# Fitting a nanobody to a proline-rich loop

A loop rich in proline and valine poses an awkward chemical problem: its small nonpolar side chains lie among polar backbone groups that are costly to bury without hydrogen-bond partners. Such a loop, with neighboring helices, formed the site on this target, a DUF6398 domain-containing protein from Planctomycetota. All structures and outcomes here were computed, not measured.

Target sequence: MNATTPEFETDCRLHLDRFFAAHPDATMEKRAHKALRLLRASEKPIKGKAEGWAAGIVYAVGTYDRPPVGVPNVLNSEFEKLMGVSMGTARNRAAAVREFMTL

Starting nanobody: EVQLLESGGGEVQPGGSLRLSCAASGFTFSSYWMSWYRQAPGKQREWVSTIGDDGIPYYAESVKGRFTISRDNAKNTLYLQMSSLRAEDTAVYYCAKLKDDDGSGYSEELYYWGQGTLVTVKP

In silico complex, binder last:
């Protein structure tokens, strides 16, 4: 699945929506959707599952210019459970997301 | 008992350099993420830099490119190399250790803190 397919974008958005339904934050949610648009506009092939990339997006926007210990107001164990990925996976994807973002 | 002891602070001219150290004891240093924070007079404590147990560093935007965090696990010591110092870098610098791995915030309750070391950059 590549980053320009409607299925990937739809799947990522569903995971983002699930996260923000559980942990409302309008500012982070706006930034997360921007990050998804930038990831989609990337010319590089996107490998991996939508939940890993959604977790990476949430982690990247949540830790921007902040201590990178975890997403604000969300326990790391709860983040892993909700997103279905490890913190390590989320951090690896977030590093790639930050390369696409103008931070 | 967790103990964190900062050193290396002092007075320096703008554009100068300092290296801060934090001697750690009472826990398995190599297993924990370590951070530097700072607090200027009359201001809230602010995050400066963090280094993971994997050695990957992270920086606040205000210090990126000027400060370098590092760790020496054999000596249980955290470092902050500061260069291109500015007047706004004047603060007490604190070493910090997260209380557990299930952190979620930027709250003082989530960290053990050192006593701090004063860095003064002359105007």
């Amino acid at each position: 699945m590549n980053a320009t397919t409607p299925e990937f974008e739809t799947d990522c958005r569903l995971h983002l929506d699930r996260f923000f339904a559980a942990h409302p934050d309008a500012t982070m949610e706006k930034r997360a959707h921007k990050a998804l648009r930038l990831l989609r506009a990337s010319e590089k092939p996107i490998k991996g599952k939508a939940e890993g990339w959604a977790a990476g997006i949430v982690y990247a926007v949540g830790t921007y210019d902040r201590p990178p210990v975890g997403v604000p107001n969300v326990l790391n164990s709860e983040f892993e459970k909700l997103m279905g990925v490890s913190m390590g996976t989320a951090r690896n994807r977030a590093a790639a997301v930050r390369e696409f973002m103008t931070l | 008992e967790v103990q964190l002891l900062e050193s290396g602070g002092g007075e320096v001219q703008p554009g100068g350099s300092l290296r801060l150290s934090c001697a750690a004891s009472g826990f398995t240093f190599s297993s924990y993420w370590m951070s530097w924070y700072r607090q200027a007079p009359g201001k809230q404590r602010e995050w400066v830099s963090t280094i993971g147990d994997d050695g990957i560093p992270y920086y606040a935007e205000s210090v990126k490119g000027r400060f370098t965090i590092s760790r020496d696990n054999a000596k249980n010591t955290l470092y902050l190399q500061m260069s291109s110092l500015r007047a706004e870098d004047t603060a007490v610098y604190y070493c910090a250790k997260l209380k557990d791995d299930d952190g979620s915030g930027y709250s003082e309750e989530l960290y053990y803190w050192g006593q701090g070391t004063l860095v003064t950059v002359k105007p």

Numbering is sequential along each chain and follows no antibody scheme. Initially, the binder's Trp33, Trp47, Thr50 and Tyr58 surrounded target Pro68, while its CDR3 loop reached as far as target Ser77. Each candidate was made from the baseline, the best design up to that point.

## W33E and L98Y

Binder Trp33 lay against target Pro68 and Arg91, and binder Leu98 against Val69. Replacing both was predicted to weaken binding, and no reliable pose emerged. Lost aromatic surface or crowding by tyrosine could have been responsible.

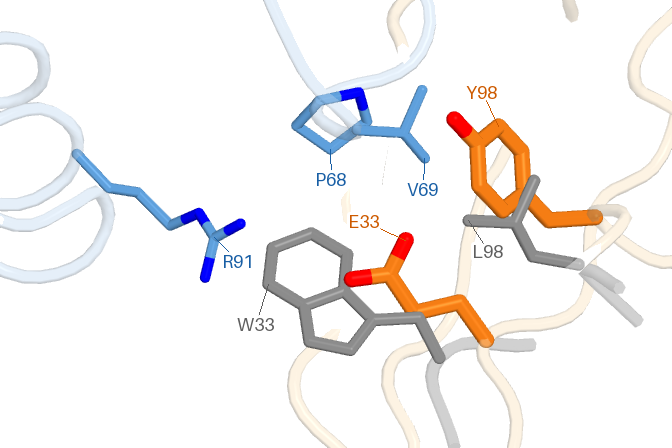
W33E and L98Y near target Pro68, Val69 and Arg91, with old side chains gray, new ones orange and target residues blue. Dashes in these pictures mark polar contacts in a single prediction; the discussion ignores those that don't recur across predictions.

## S104E and Y111R

Binder Ser104 rested on target Leu75, while binder Tyr111 grazed Pro67 and Val69. Computed binding hardly moved. Both replacements made only glancing contact. Elsewhere, new packing by binder Tyr37 and Tyr106 may have offset a lost hydrogen bond to target Ser77.

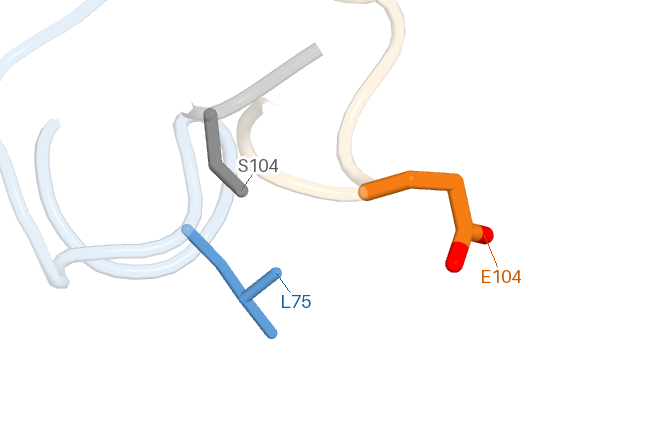
S104E beside target Leu75, with the old binder overlaid on the new pose.

## W33F and Y58I

These changes shrank binder Trp33 and Tyr58, which shared target Pro68. The calculation disfavored the pair and left its placement uncertain. Trimming both together may have uncovered too much of the proline.

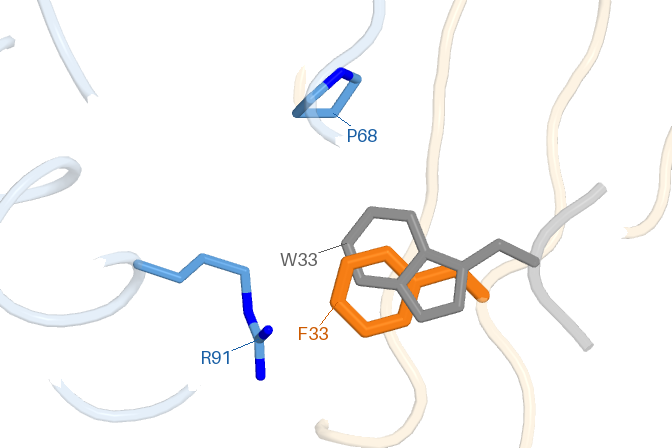
W33F near target Pro68 and Arg91.

## D102L and S104Y

Binder Asp102 hydrogen-bonded to target Asn76 and Ser77, next to where binder Ser104 met Leu75. Expected affinity stayed about level. Leucine found no lasting partner and tyrosine only skimmed the loop, so the contacts did not explain the tolerance.

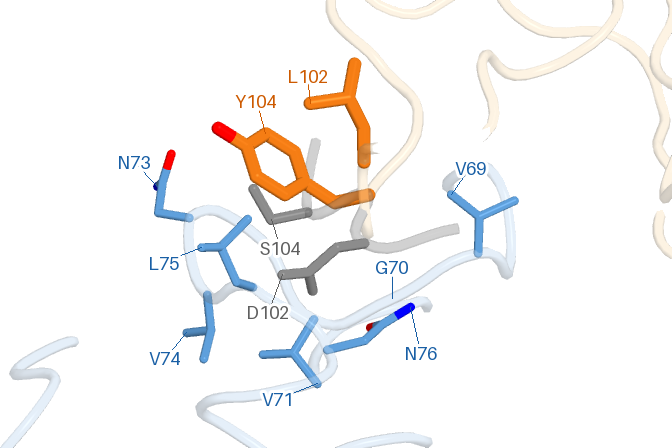
S104Y and D102L near target Val69 and Asn73 through Asn76.

## Y58W and S104R

Larger side chains replaced binder Tyr58, on target Pro68, and binder Ser104, on Leu75. The calculation was indifferent. Both contacts survived, while tryptophan reached target Arg98 and the new arginine formed a backbone hydrogen bond with target Asn73. Extra contacts alone were apparently insufficient.

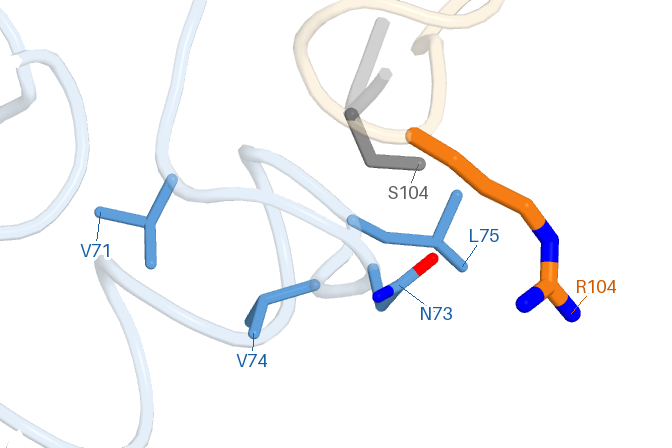
S104R near target Asn73, Val74 and Leu75.

## Y58F and Y106H

Binder Tyr58 touched target Pro68; binder Tyr106 covered Arg66, Pro67 and Pro72 and hydrogen-bonded to the Gly62 backbone. Changing both left computed binding much the same. Phenylalanine retained Pro68, suggesting that this contact needed no hydroxyl, while histidine made no persistent contact.

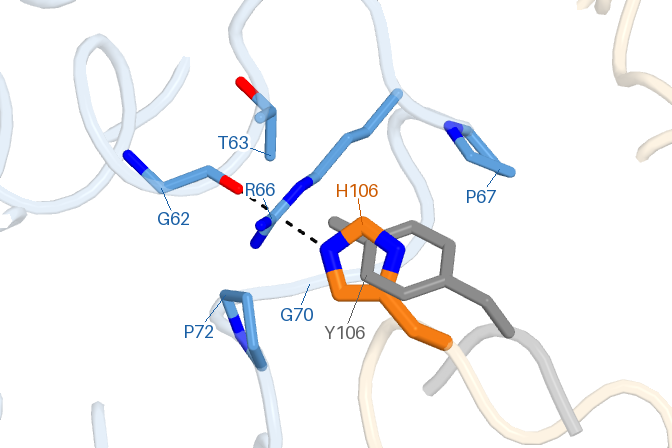
Y106H near target Gly62, Arg66, Pro67 and Pro72.

## W33D and L98W

This candidate put an acid at binder Trp33, against target Pro68 and Arg91, and enlarged binder Leu98, against Val69. It was expected to reduce affinity and gave no dependable pose. As with W33E and L98Y, ring loss and added bulk were both plausible causes.

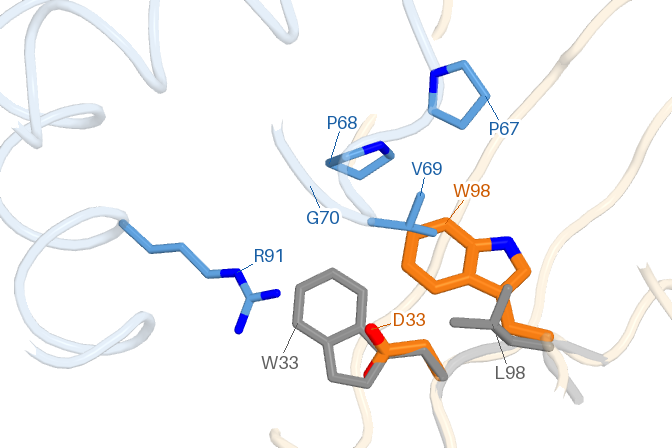
W33D and L98W overlaid on the earlier pose, near target Pro68, Val69 and Arg91.

## D101Q and Y106H

The backbone of binder Asp101 hydrogen-bonded to target Asn76, while binder Tyr106 spanned Gly62, Arg66, Pro67 and Pro72. Together the changes were predicted to strengthen binding, and both entered the baseline. Glutamine kept the backbone bond; histidine now met Pro72 and hydrogen-bonded to the target's Gly70 backbone. Removing a charge may have helped CDR3 settle differently, but neither change was tested alone.

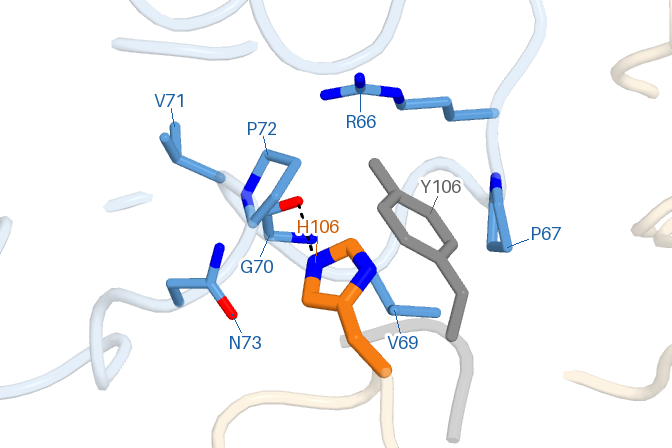
Y106H near target Gly70 and Pro72.

## D102S and H106L

In this baseline, binder Asp102 only brushed target Asn76 and Ser77, while binder His106 engaged Gly70 and Pro72. Predicted binding was essentially unchanged by the replacements. Serine grazed Asn76 and leucine held no stable contact, suggesting that histidine's interactions were dispensable.

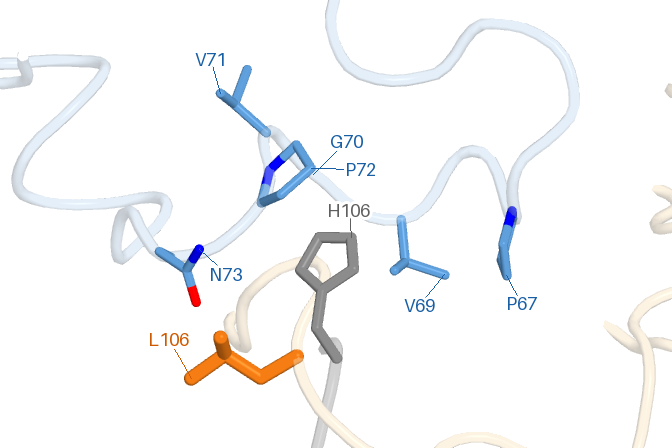
H106L near target Gly70 and Pro72.

## T50V and G105F

Binder Thr50 sat against target Pro68, and binder Gly105 lightly touched Val69. Computed binding went down, with no trustworthy pose. Losing threonine's hydroxyl or glycine's backbone freedom might explain it.

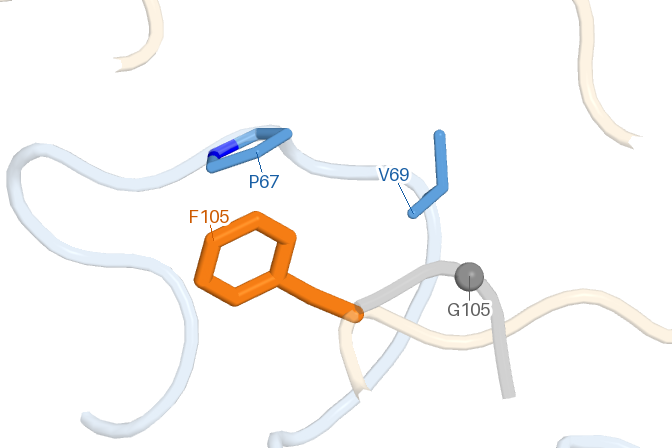
G105F near target Pro67 and Val69.

## Q101N and S104R

Binder Gln101 made the backbone bond to target Asn76, while binder Ser104 skimmed Val69, Gly70 and Val74. This candidate was neither favored nor disfavored by the calculation. Asparagine lost the bond and arginine settled against target Leu75, possibly an even trade.

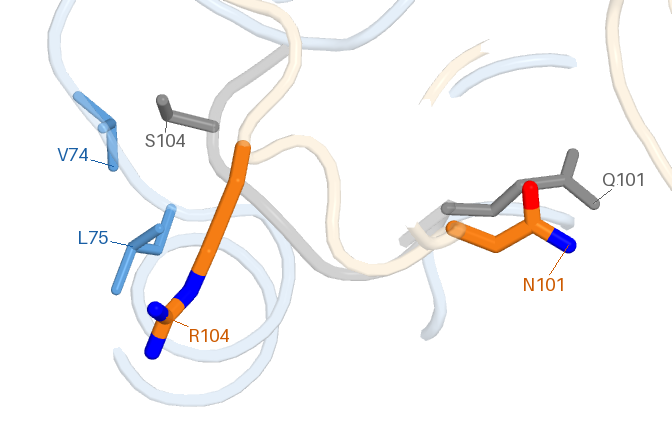
S104R and Q101N near target Val74 and Leu75.

## W33Y and H106Y

Tyrosines replaced binder Trp33, on target Pro68 and Arg91, and binder His106, on Gly70 and Pro72. The pair was predicted to diminish binding. Tyr106 packed broadly along the loop, but Tyr33 scarcely reached Pro68 and lost Arg91, making it the likelier cause.

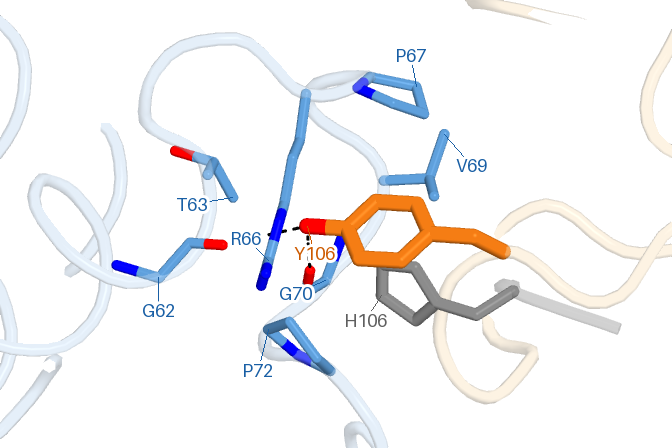
H106Y near target Arg66, Pro67, Val69 and Pro72.

## D102H and Y111M

Both original binder residues made marginal contacts, Asp102 with target Asn76 and Ser77, and Tyr111 with target Pro67 and Val69. The changes were disfavored by the calculation, and the nanobody could not be placed reliably. Such faint contacts offered no clear explanation.

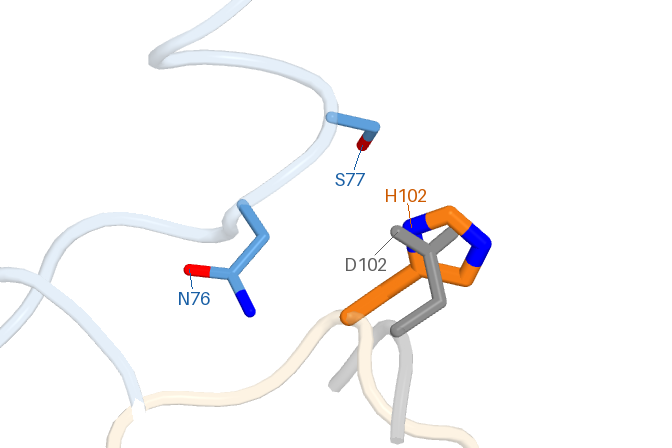
D102H beside target Asn76 and Ser77.

## D102K and H106F

This candidate reversed the charge of binder Asp102, near target Asn76 and Ser77, and made binder His106, on Gly70 and Pro72, nonpolar. It was predicted to weaken binding and yielded no convincing pose. Since leucine had been tolerated at 106, suspicion fell tentatively on lysine.

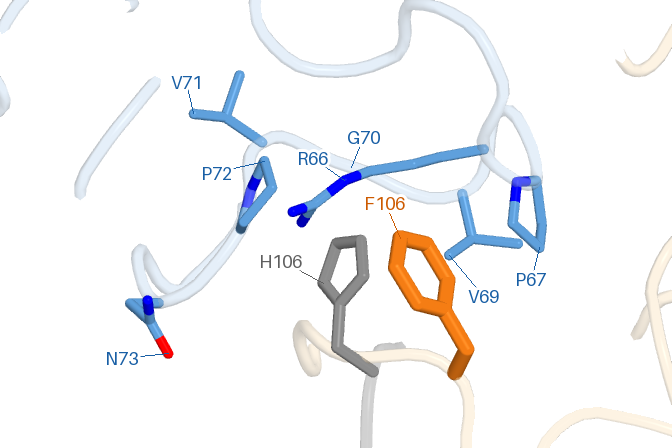
H106F near target Gly70 and Pro72.

## L98V and D102N

Binder Leu98 leaned on target Val69, while binder Asp102 still only grazed Asn76 and Ser77. Computed binding went up, and both changes were carried forward. Valine had no steady partner, but asparagine hydrogen-bonded to the backbones of Asn76 and Ser77 and to the Ser77 side chain. An amide, able to donate as well as accept, may have suited this polar patch, although valine could also have contributed.

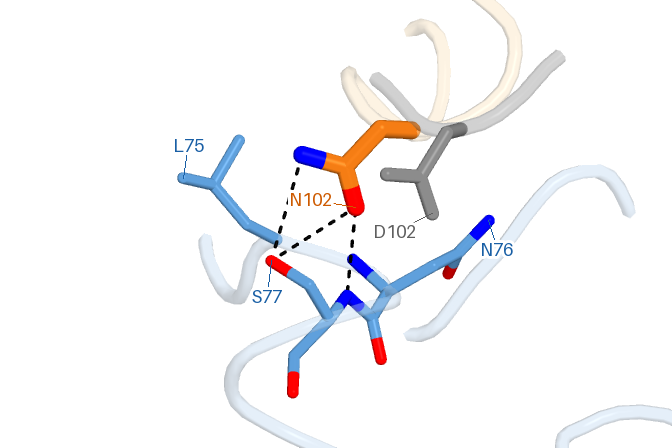
D102N beside target Leu75, Asn76 and Ser77.

## Y58M and Q101N

Binder Tyr58 flanked target Pro68, and binder Gln101 retained its backbone bond to Asn76. Replacing them was expected to reduce affinity sharply, and no credible pose remained. Q101N had been tolerated in another setting, so losing the aromatic ring seemed the more probable cause.

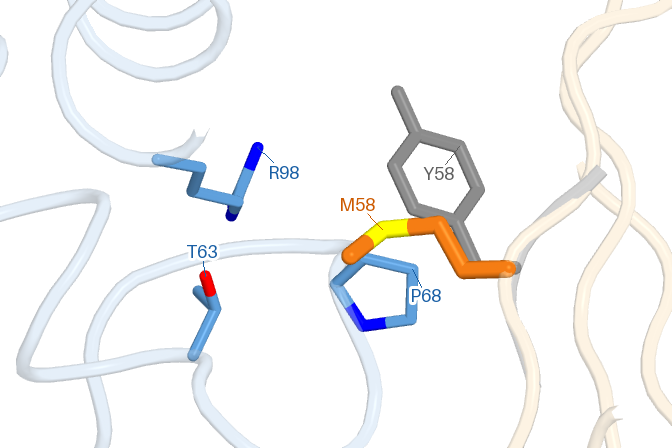
Y58M overlaid on the earlier pose, near target Thr63, Pro68 and Arg98.

## W33F and G103S

Binder Trp33 now contacted target Pro68, Val69 and Arg91, and binder Gly103 brushed Leu75. The pair was predicted to boost binding and joined the baseline. Phenylalanine preserved tryptophan's contacts, while serine lightly touched target Val69, Leu75 and Asn76, perhaps also steadying CDR3. The earlier setback with W33F may have reflected Y58I or the different CDR3.

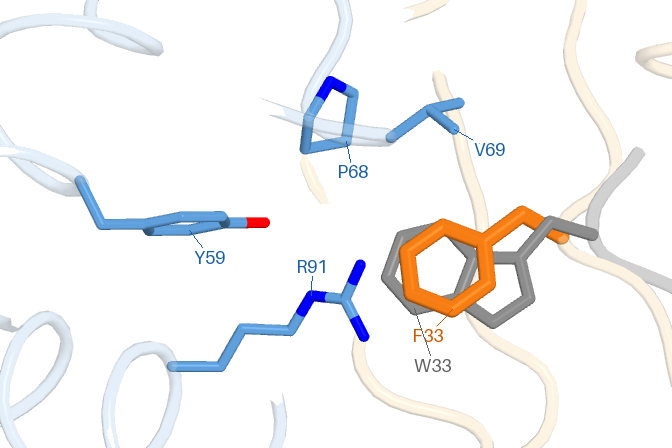
W33F near target Tyr59, Pro68, Val69 and Arg91.

## F33W and S104A

Binder Phe33 covered target Pro68, Val69 and Arg91; binder Ser104 now nestled against Gly70 and Pro72, sharing a backbone hydrogen bond with Gly70. Computed binding went down steeply. Tryptophan missed Val69, and alanine lost serine's contacts, merely grazing target Val69 and Asn76. Position 104 had tolerated changes before, so any need for serine probably arose with this CDR3 arrangement, and the reversion could have shared the blame.

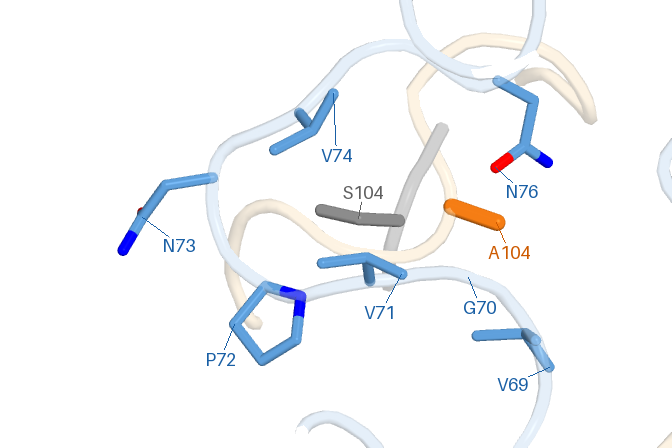
S104A near target Val69, Gly70, Pro72 and Asn76.

## The design with W33F, L98V, D101Q, D102N, G103S and Y106H

The best design came from the W33F and G103S candidate. The calculation favored it strongly over the start, although confidence in its interface was only moderate.

Final nanobody: EVQLLESGGGEVQPGGSLRLSCAASGFTFSSYFMSWYRQAPGKQREWVSTIGDDGIPYYAESVKGRFTISRDNAKNTLYLQMSSLRAEDTAVYYCAKVKDQNSSGHSEELYYWGQGTLVTVKP

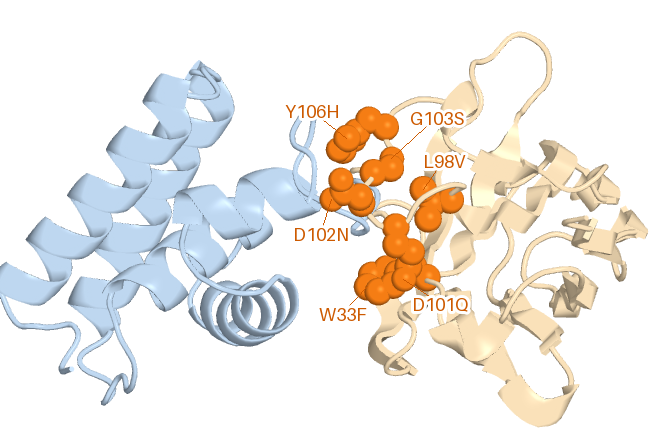
The final complex, with the target pale blue, the binder pale orange and changed side chains as orange spheres.

The predictions favored an aromatic enclosure for target Pro68. At binder position 33, that meant phenylalanine in the final setting and tryptophan earlier. At 58, tyrosine, phenylalanine and tryptophan were all tolerated. Binder Thr50 and Trp47 completed the enclosure, and binder Glu61 met target Tyr64 and Asp65, though positions 47 and 61 were never varied.

In CDR3, the predictions favored valine at 98 and neutral polar residues along the target backbone: binder Gln101 and Asn102 at target Asn76 and Ser77, and binder Ser104 and His106 around target Gly70 and Pro72.

They disfavored candidates carrying acids or tyrosine at 33, nonaromatic residues at 58, bulky aromatics at 98, histidine or lysine at 102, T50V with G105F, or F33W with S104A. Because changes always came in pairs, each single-position preference remained an inference.